# Reshaping a minibinder against a MarR family regulator

A tyrosine stands on a β-strand of the target, a bacterial MarR family EPS-associated transcriptional regulator, in a site that mixes hydrophobic side chains with lysines and arginine. An 82-residue minibinder meets this surface with its second and third helices.

Target sequence: MTEKQTKSGSKVNTEVTLQVMAHLQENPKDTQRQIAGKLGVSLGSINYCIKALISKGFLKVENFRKSSNKLGYTYLLTPSGIHEKTNLTVSFLKRKQREYVELEAEISALRAEVAKMEEQERREPE

Starting binder sequence: MSAFEKGMKKLLKKLEKLEKETKKDPKAENIYENVKGMTAIIKDNISVYESGDYTKEQEQEMRDFYNFASDLYAILLKKFNQ

The predicted pose of the binder on its target:
């Protein structure tokens, strides 16, 4: 589980990895260009992510011949890939829960400040 | 023969060799499965390319996969030789 909050722009994005795995689970026949377009992520990032997932044993590429002469292949999550997706989902959820708590506290503080300003205006008769 | 078709045929020979080597090694099952998949796909792509019966989109898909498979082959070969 990662403890790091991402403020810089150069880290491997756990969110993108999870999005790719989730997308492939529902759309195993999408090309890398289709995945990139649907997720709003660069083709290079998708390419890198898929190569890394295959290298780690979480994904495999498989030929899928649909008809007489049409191109077809799939990216399939391996059993270890499904387990890793679960781990990434839990990690991502925990990060989002922390972000939600932090945002809620910030909103509460701002609401209190606004209420204080409005009370002061009511108490200025002159 | 185009440079692209020549490149795919060269990659196919490399993949077939690695497929045979990884098939014999029980520790290399993940590598074998992916090399087997890439071998089959490159074979089909060569056949489609030689037929001349493909759209511009399909040609782009063949070229994208060739570049991807070339990179992945190098990664998997390095892993296998470690």
């Amino acid at each position: 589980m990662t403890e790091k909050q991402t403020k810089s722009g150069s880290k491997v994005n756990t969110e993108v990895t999870l999005q790719v795995m989730a997308h492939l689970q529902e759309n195993p026949k999408d090309t890398q260009r289709q995945i990139a377009g649907k997720l709003g992520v660069s083709l290079g990032s998708i390419n890198y992510c898929i190569k890394a997932l295959i290298s780690k044993g979480f994904l495999k590429v498989e030929n899928f011949r649909k008809s007489s002469n049409k191109l077809g292949y799939t990216y399939l999550l391996t059993p270890s890939g499904i387990h890793e997706k679960t781990n990434l989902t839990v990690s991502f959820l925990k990060r989002k829960q922390r972000e939600y708590v932090e945002l809620e506290a910030e909103i509460s503080a701002l609401r209190a400040e606004v209420a204080k300003m409005e009370e002061q205006e009511r108490r200025e008769p002159e | 023969m185009s440079a692209f078709e020549k490149g795919m045929k060269k990659l196919l020979k490399k993949l077939e060799k690695l497929e045979k080597e990884t098939k014999k090694d029980p520790k290399a099952e993940n590598i074998y499965e992916n090399v087997k998949g890439m071998t089959a796909i490159i074979k089909d792509n060569i056949s489609v390319y030689e037929s001349g019966d493909y759209t511009k989109e399909q040609e782009q898909e063949m070229r994208d996969f060739y570049n991807f498979a070339s990179d992945l082959y190098a990664i998997l070969l390095k892993k296998f030789n470690q």

All structures and binding effects here are computed, not observed. Each design mutates the current lead, which is initially the starting binder.

## Design 1: N30L/I41L

On binder helix 2, N30 grazes target I54, G57 and L59, while I41 rests on target N63 and Y73. Predicted affinity for N30L/I41L is sharply down. L30 settles against target G57 and L41 keeps the isoleucine's partners, so the contacts do not explain the loss.

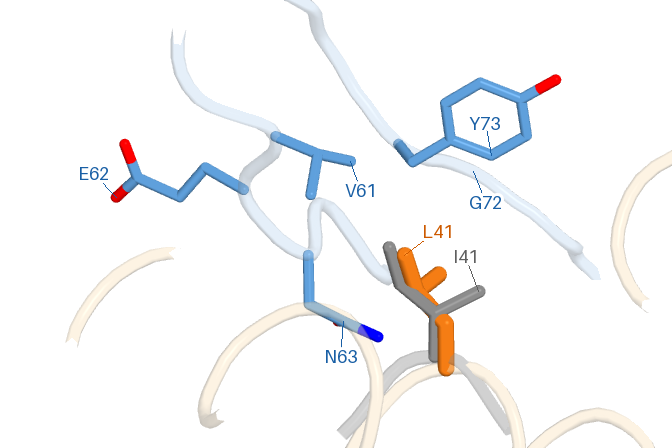
I41L beside target N63 and Y73, with the old side chain gray, the new one orange and target residues blue. Throughout, dashed lines are the polar contacts of just the one model drawn; the text follows the consensus of the predictions, so the two can differ.

## Design 2: N34M/E61Y

Binder N34, on helix 2, touches target I54 and K60 and hydrogen-bonds to the V61 backbone. E61, on helix 3, touches target T31. In the calculations, N34M/E61Y appears to compromise binding severely, and no reliable pose emerges. Methionine cannot reproduce the amide's hydrogen bonding, which may contribute.

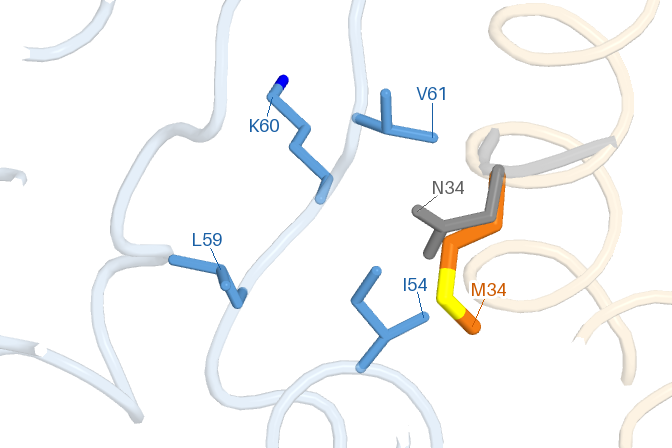
N34M laid onto the earlier pose, near target I54, K60 and V61.

## Design 3: D64N/F65L

On binder helix 3, D64 forms a salt bridge with target R33, and F65 lies against target V61 and Y73. In the D64N/F65L variant, predicted recognition is far poorer. Neutral N64 only brushes R33, and L65 keeps Y73 but loses V61. Either loss could outweigh a new contact between binder F68 and target Q32.

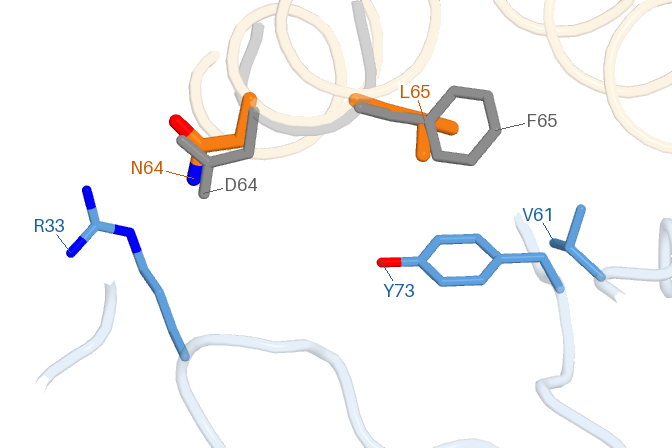
D64N/F65L with target R33, V61 and Y73.

## Design 4: E61K/F68L

Binder E61 touches target T31, and F68, further along helix 3, sits against target I50, K51 and Y75. Modelled affinity drops steeply with E61K/F68L. Without a dependable pose, both reversing a charge near a basic surface and removing an aromatic ring remain plausible causes.

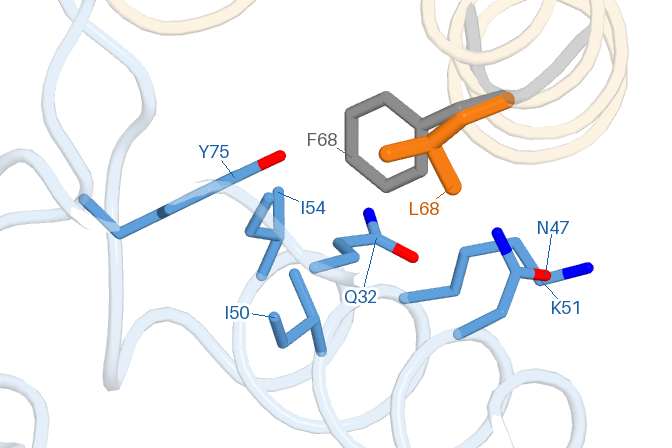
F68L laid onto the earlier pose, near target I50, K51 and Y75.

## Design 5: G37V/N45R

On binder helix 2, G37 skims target V61 and N63, and N45 just reaches target L71. G37V/N45R is predicted to weaken binding greatly, and the binder's placement becomes uncertain. Valine may crowd a close approach that glycine allows, although the arginine could also be responsible.

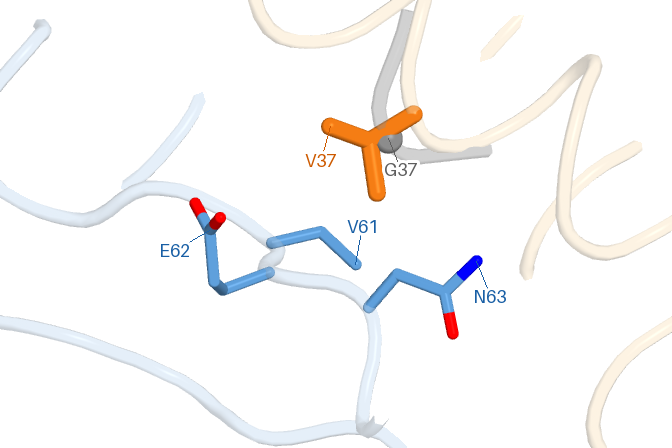
G37V with target V61, E62 and N63.

## Design 6: D64E/F68W

Binder D64 pairs with target R33, while F68 contacts target I50, K51 and Y75. In the D64E/F68W variant, computed recognition is much poorer. E64 keeps the salt bridge, and W68 adds target Q32, N47 and I54. However, binder D44 loses its salt bridge to target R65, and binder E61 leaves target T31. The larger side chains may shift the binder at the expense of contacts elsewhere.

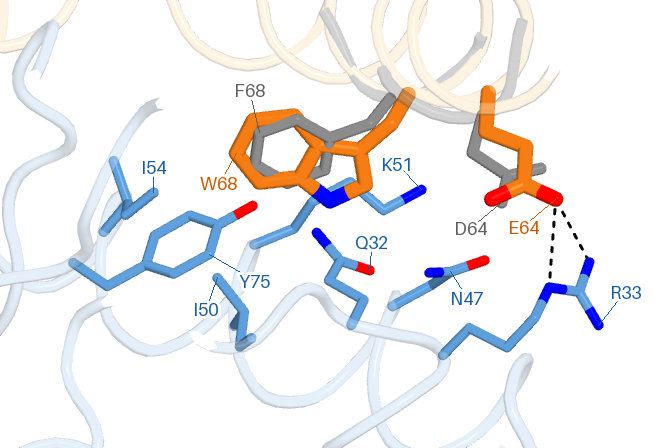
D64E/F68W with target Q32, R33, N47, K51 and Y75.

## Design 7: A40S/L72I

Binder A40, on helix 2, touches target N63, and L72, on helix 3, touches target I54. Predicted affinity is up, and A40S/L72I becomes the current lead. S40 hydrogen-bonds to N63 through both side chain and backbone. I72 reaches target K51 as well as I54, and binder F68 also gains I54. The benefit could come from the polar bonds or from closer packing around the β-branched isoleucine.

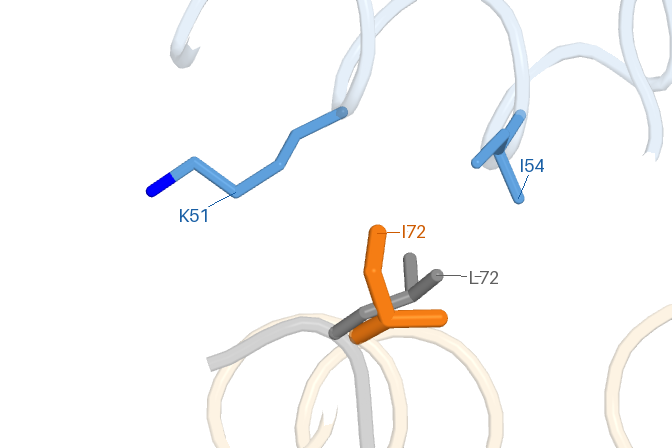
L72I with target K51 and I54.

## Design 8: E33F/I41W

On helix 2 of the current lead, E33 grazes target V61, and I41 meets target E62, N63 and Y73. In the model, E33F/I41W appears to impair binding badly. No trustworthy pose results, perhaps because the large rings hold the helix away from the target's strands.

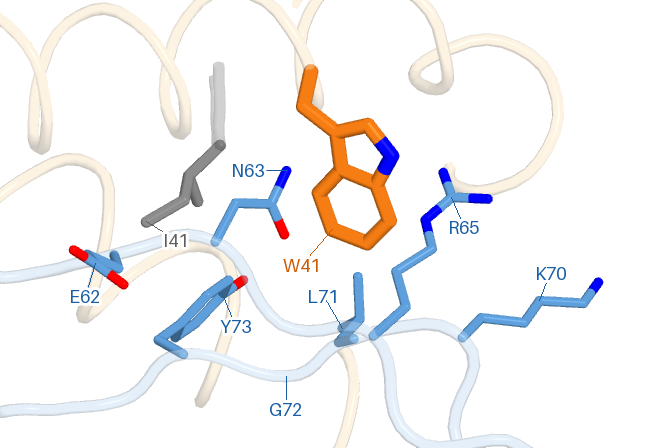
I41W laid onto the earlier pose, near target E62, N63 and Y73.

## Design 9: E29K/N30D

Early in binder helix 2, E29 has no lasting target contact, while N30 touches target G57. In the E29K/N30D variant, predicted recognition is far poorer, with no settled pose. Aspartate may be poorly suited to lie near backbone carbonyls, but the two charge changes cannot be separated.

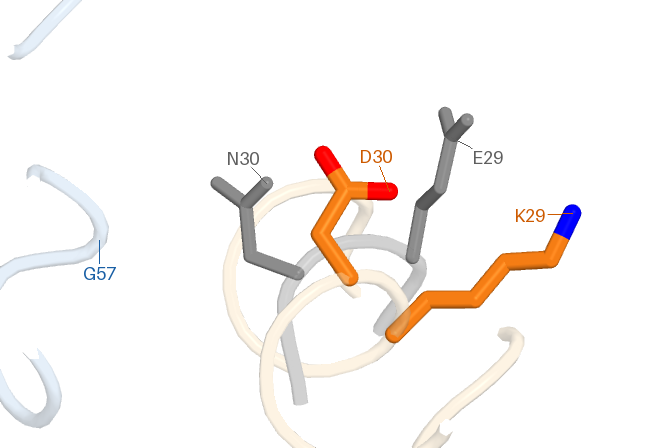
E29K/N30D laid onto the earlier pose, with target G57.

## Design 10: N34F/K79S

Binder N34 touches target I54 and K60 and hydrogen-bonds to the backbone of L59 and V61. K79, on helix 3, bonds to the backbone of target S55. Computed affinity for N34F/K79S falls a long way. F34 lies against the same residues without the hydrogen bonds, and S79 loses steady contact. Added packing, including binder I41 against target V61, apparently cannot replace those bonds.

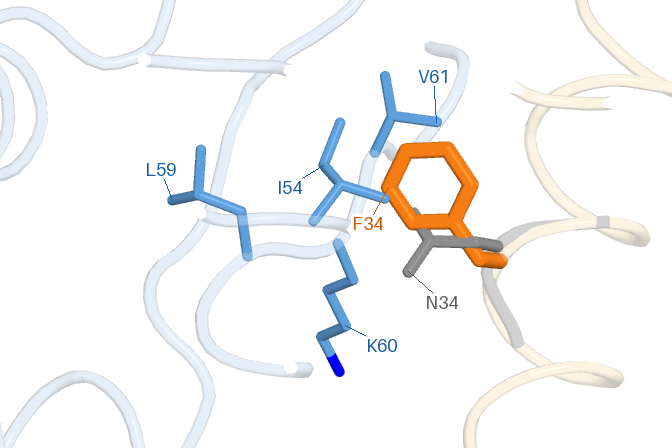
N34F with target I54, L59, K60 and V61.

## Design 11: I41L/I72V

Binder I41 contacts target E62, N63 and Y73, and I72 contacts target K51 and I54. I41L/I72V is expected to compromise binding heavily, and it yields no reliable pose. Moving a branch point and removing a methyl group are small changes, which suggests that at least one position is sensitive to shape.

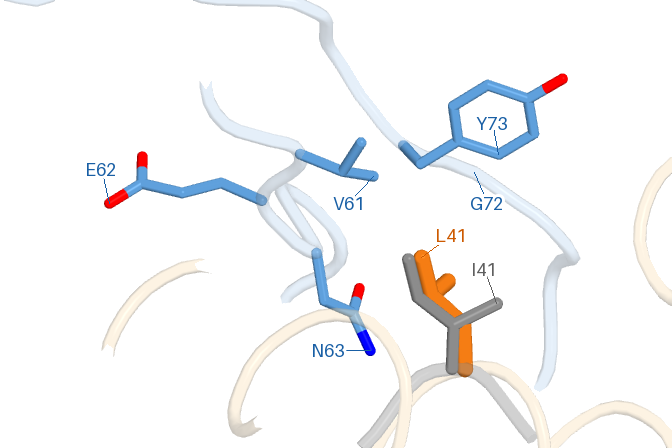
I41L with target E62, N63 and Y73.

## Design 12: N30A/F65V

Binder N30 rests on target G57, and F65 on target Y73. In the N30A/F65V variant, modelled recognition is much weaker. The shorter side chains may fail to reach their partners, though the pose is too uncertain to tell.

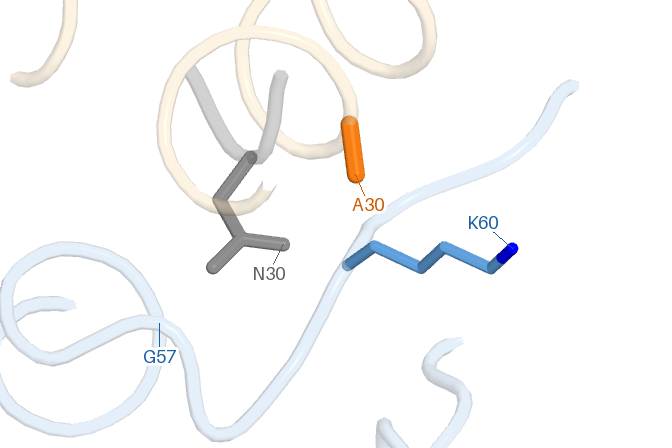
N30A laid onto the earlier pose, near target G57 and K60.

## Design 13: N34Q/I41Y

Binder N34 bonds to the target backbone at L59 and V61, while I41 lies against target E62, N63 and Y73. Predicted affinity for N34Q/I41Y is far lower, and no clear pose is found. Glutamine's extra methylene may misplace the amide, or tyrosine may be too bulky.

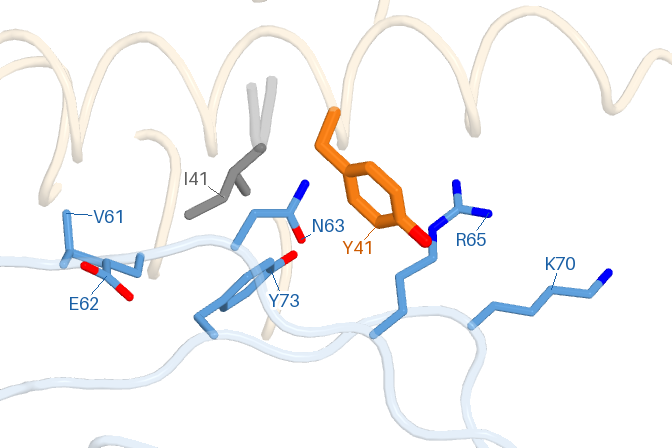
I41Y laid onto the earlier pose, near target E62, N63 and Y73.

## Design 14: N30Y/F65E

Binder N30 touches G57 in a target loop, and F65 touches Y73 on a target strand. In the calculations, N30Y/F65E appears to boost binding, and it becomes the current lead.

Y30 spreads across target I54, G57, L59 and T78 and hydrogen-bonds to the backbone of I54 and L59. E65 stays against target Y73, adds a backbone hydrogen bond with it, and forms a salt bridge with target K70. A ring with a hydroxyl plausibly suits the first patch, and an acid the lysine, but neither mutation is tested alone.

Other contacts rearrange too. Binder I41 reaches target G72, and binder D44 and N45 bond to the target's L71 backbone and K70, respectively. Binder N34 gives up target I54 and its bond to L59, and binder S40 loses its backbone bond to target N63.

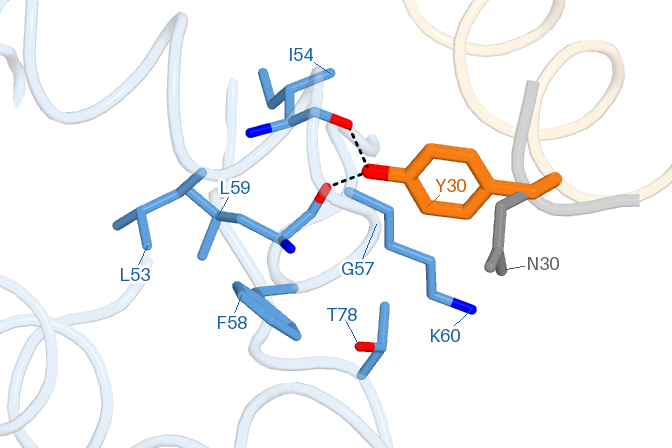
N30Y with target I54, G57, L59 and T78.

## Design 15: Q58N/D71F

On binder helix 3, Q58 hydrogen-bonds to target N69 and touches K70, while D71 forms a salt bridge with target K51. In the Q58N/D71F variant, predicted recognition is far poorer. The shorter N58 loses steady contact, and F71 touches K51 without pairing with its charge. These polar losses probably outweigh a new contact between binder M38 and target Y73.

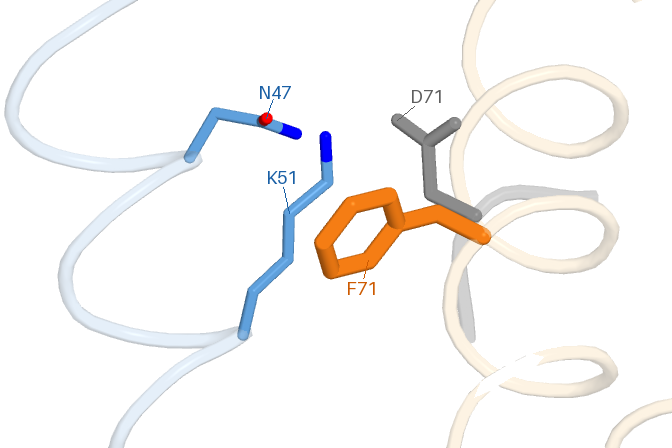
D71F with target N47 and K51.

## Design 16: G37Y/F68H

Binder G37 skims target V61 and N63, while F68 now nestles among target Q32, I50, K51, I54, V61, Y73 and Y75. Modelled affinity for G37Y/F68H is sharply down. Y37 lies along target V61, E62 and N63. H68 hydrogen-bonds to target Q32 and Y75 and still touches both tyrosines, but loses the rest of the pocket. Binder E65 also loses its bond to target Y73. Poorer hydrophobic filling or displacement by Y37 could explain the result.

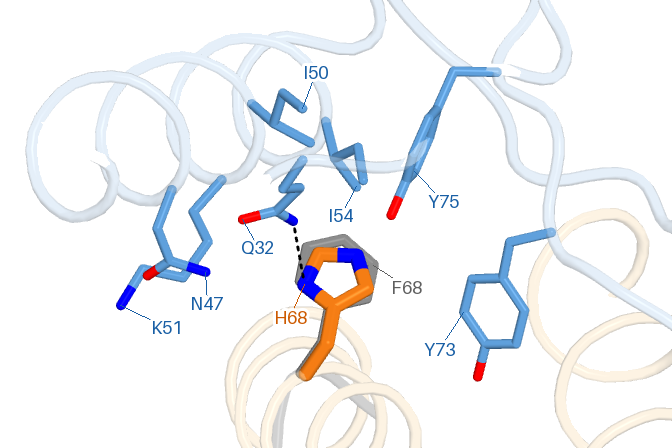
F68H with target Q32, I50, I54, Y73 and Y75.

## Design 17: S40A/I41V

Binder S40 now only brushes target N63 and L71, while I41 contacts target N63, L71, G72 and Y73. S40A/I41V is predicted to strengthen binding and becomes the current lead. The restored A40 rests on target N63, V41 keeps all the isoleucine's partners except L71, and binder M38 gains target Y73. Valine may allow a closer fit while preserving β-branching, and the serine hydroxyl may have become dispensable.

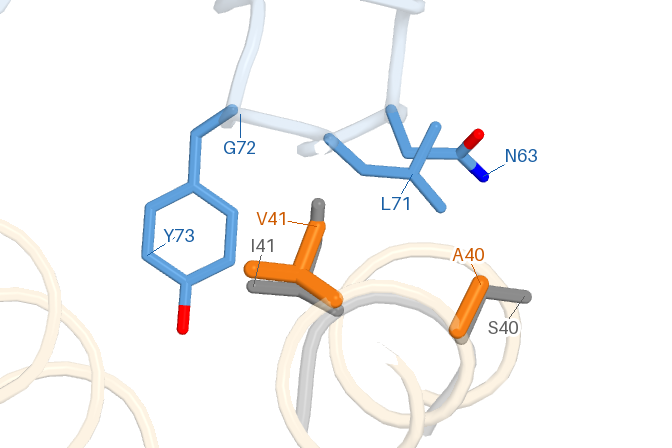
S40A/I41V with target N63, L71, G72 and Y73.

## The final binder: N30Y/I41V/F65E/L72I

Design 17 is the best overall, with a confidently modelled interface and far better predicted binding than the starting binder.

Final sequence: MSAFEKGMKKLLKKLEKLEKETKKDPKAEYIYENVKGMTAVIKDNISVYESGDYTKEQEQEMRDEYNFASDIYAILLKKFNQ

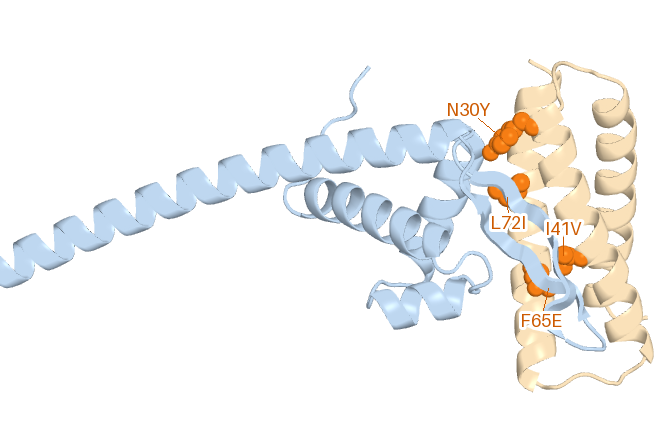
The final complex, with the target pale blue, the binder pale orange and side chains that differ from the start as orange spheres.

## What this target wants from a binder

On binder helix 3, the predictions favor phenylalanine at 68, filling the pocket between the target's helices and strands, and isoleucine at 72 against target K51 and I54. Around them, acids at binder positions 61, 64, 65 and 71 pair with target K66, R33, K70 and K51, respectively. Binder Q58 and K79 supply long polar side chains that reach target N69 and S55.

On helix 2, they favor tyrosine at 30 and asparagine at 34, both bonding to target backbone. Compact residues follow along the target's strands: glycine at 37, alanine at 40 and β-branched valine at 41.

The predictions disfavor added bulk at binder position 37, leucine or aromatics at 41, replacement of N34 or F68, and removal of the acids at 64 and 71. Because every mutation is tested with a partner, these preferences are inferences from pairs.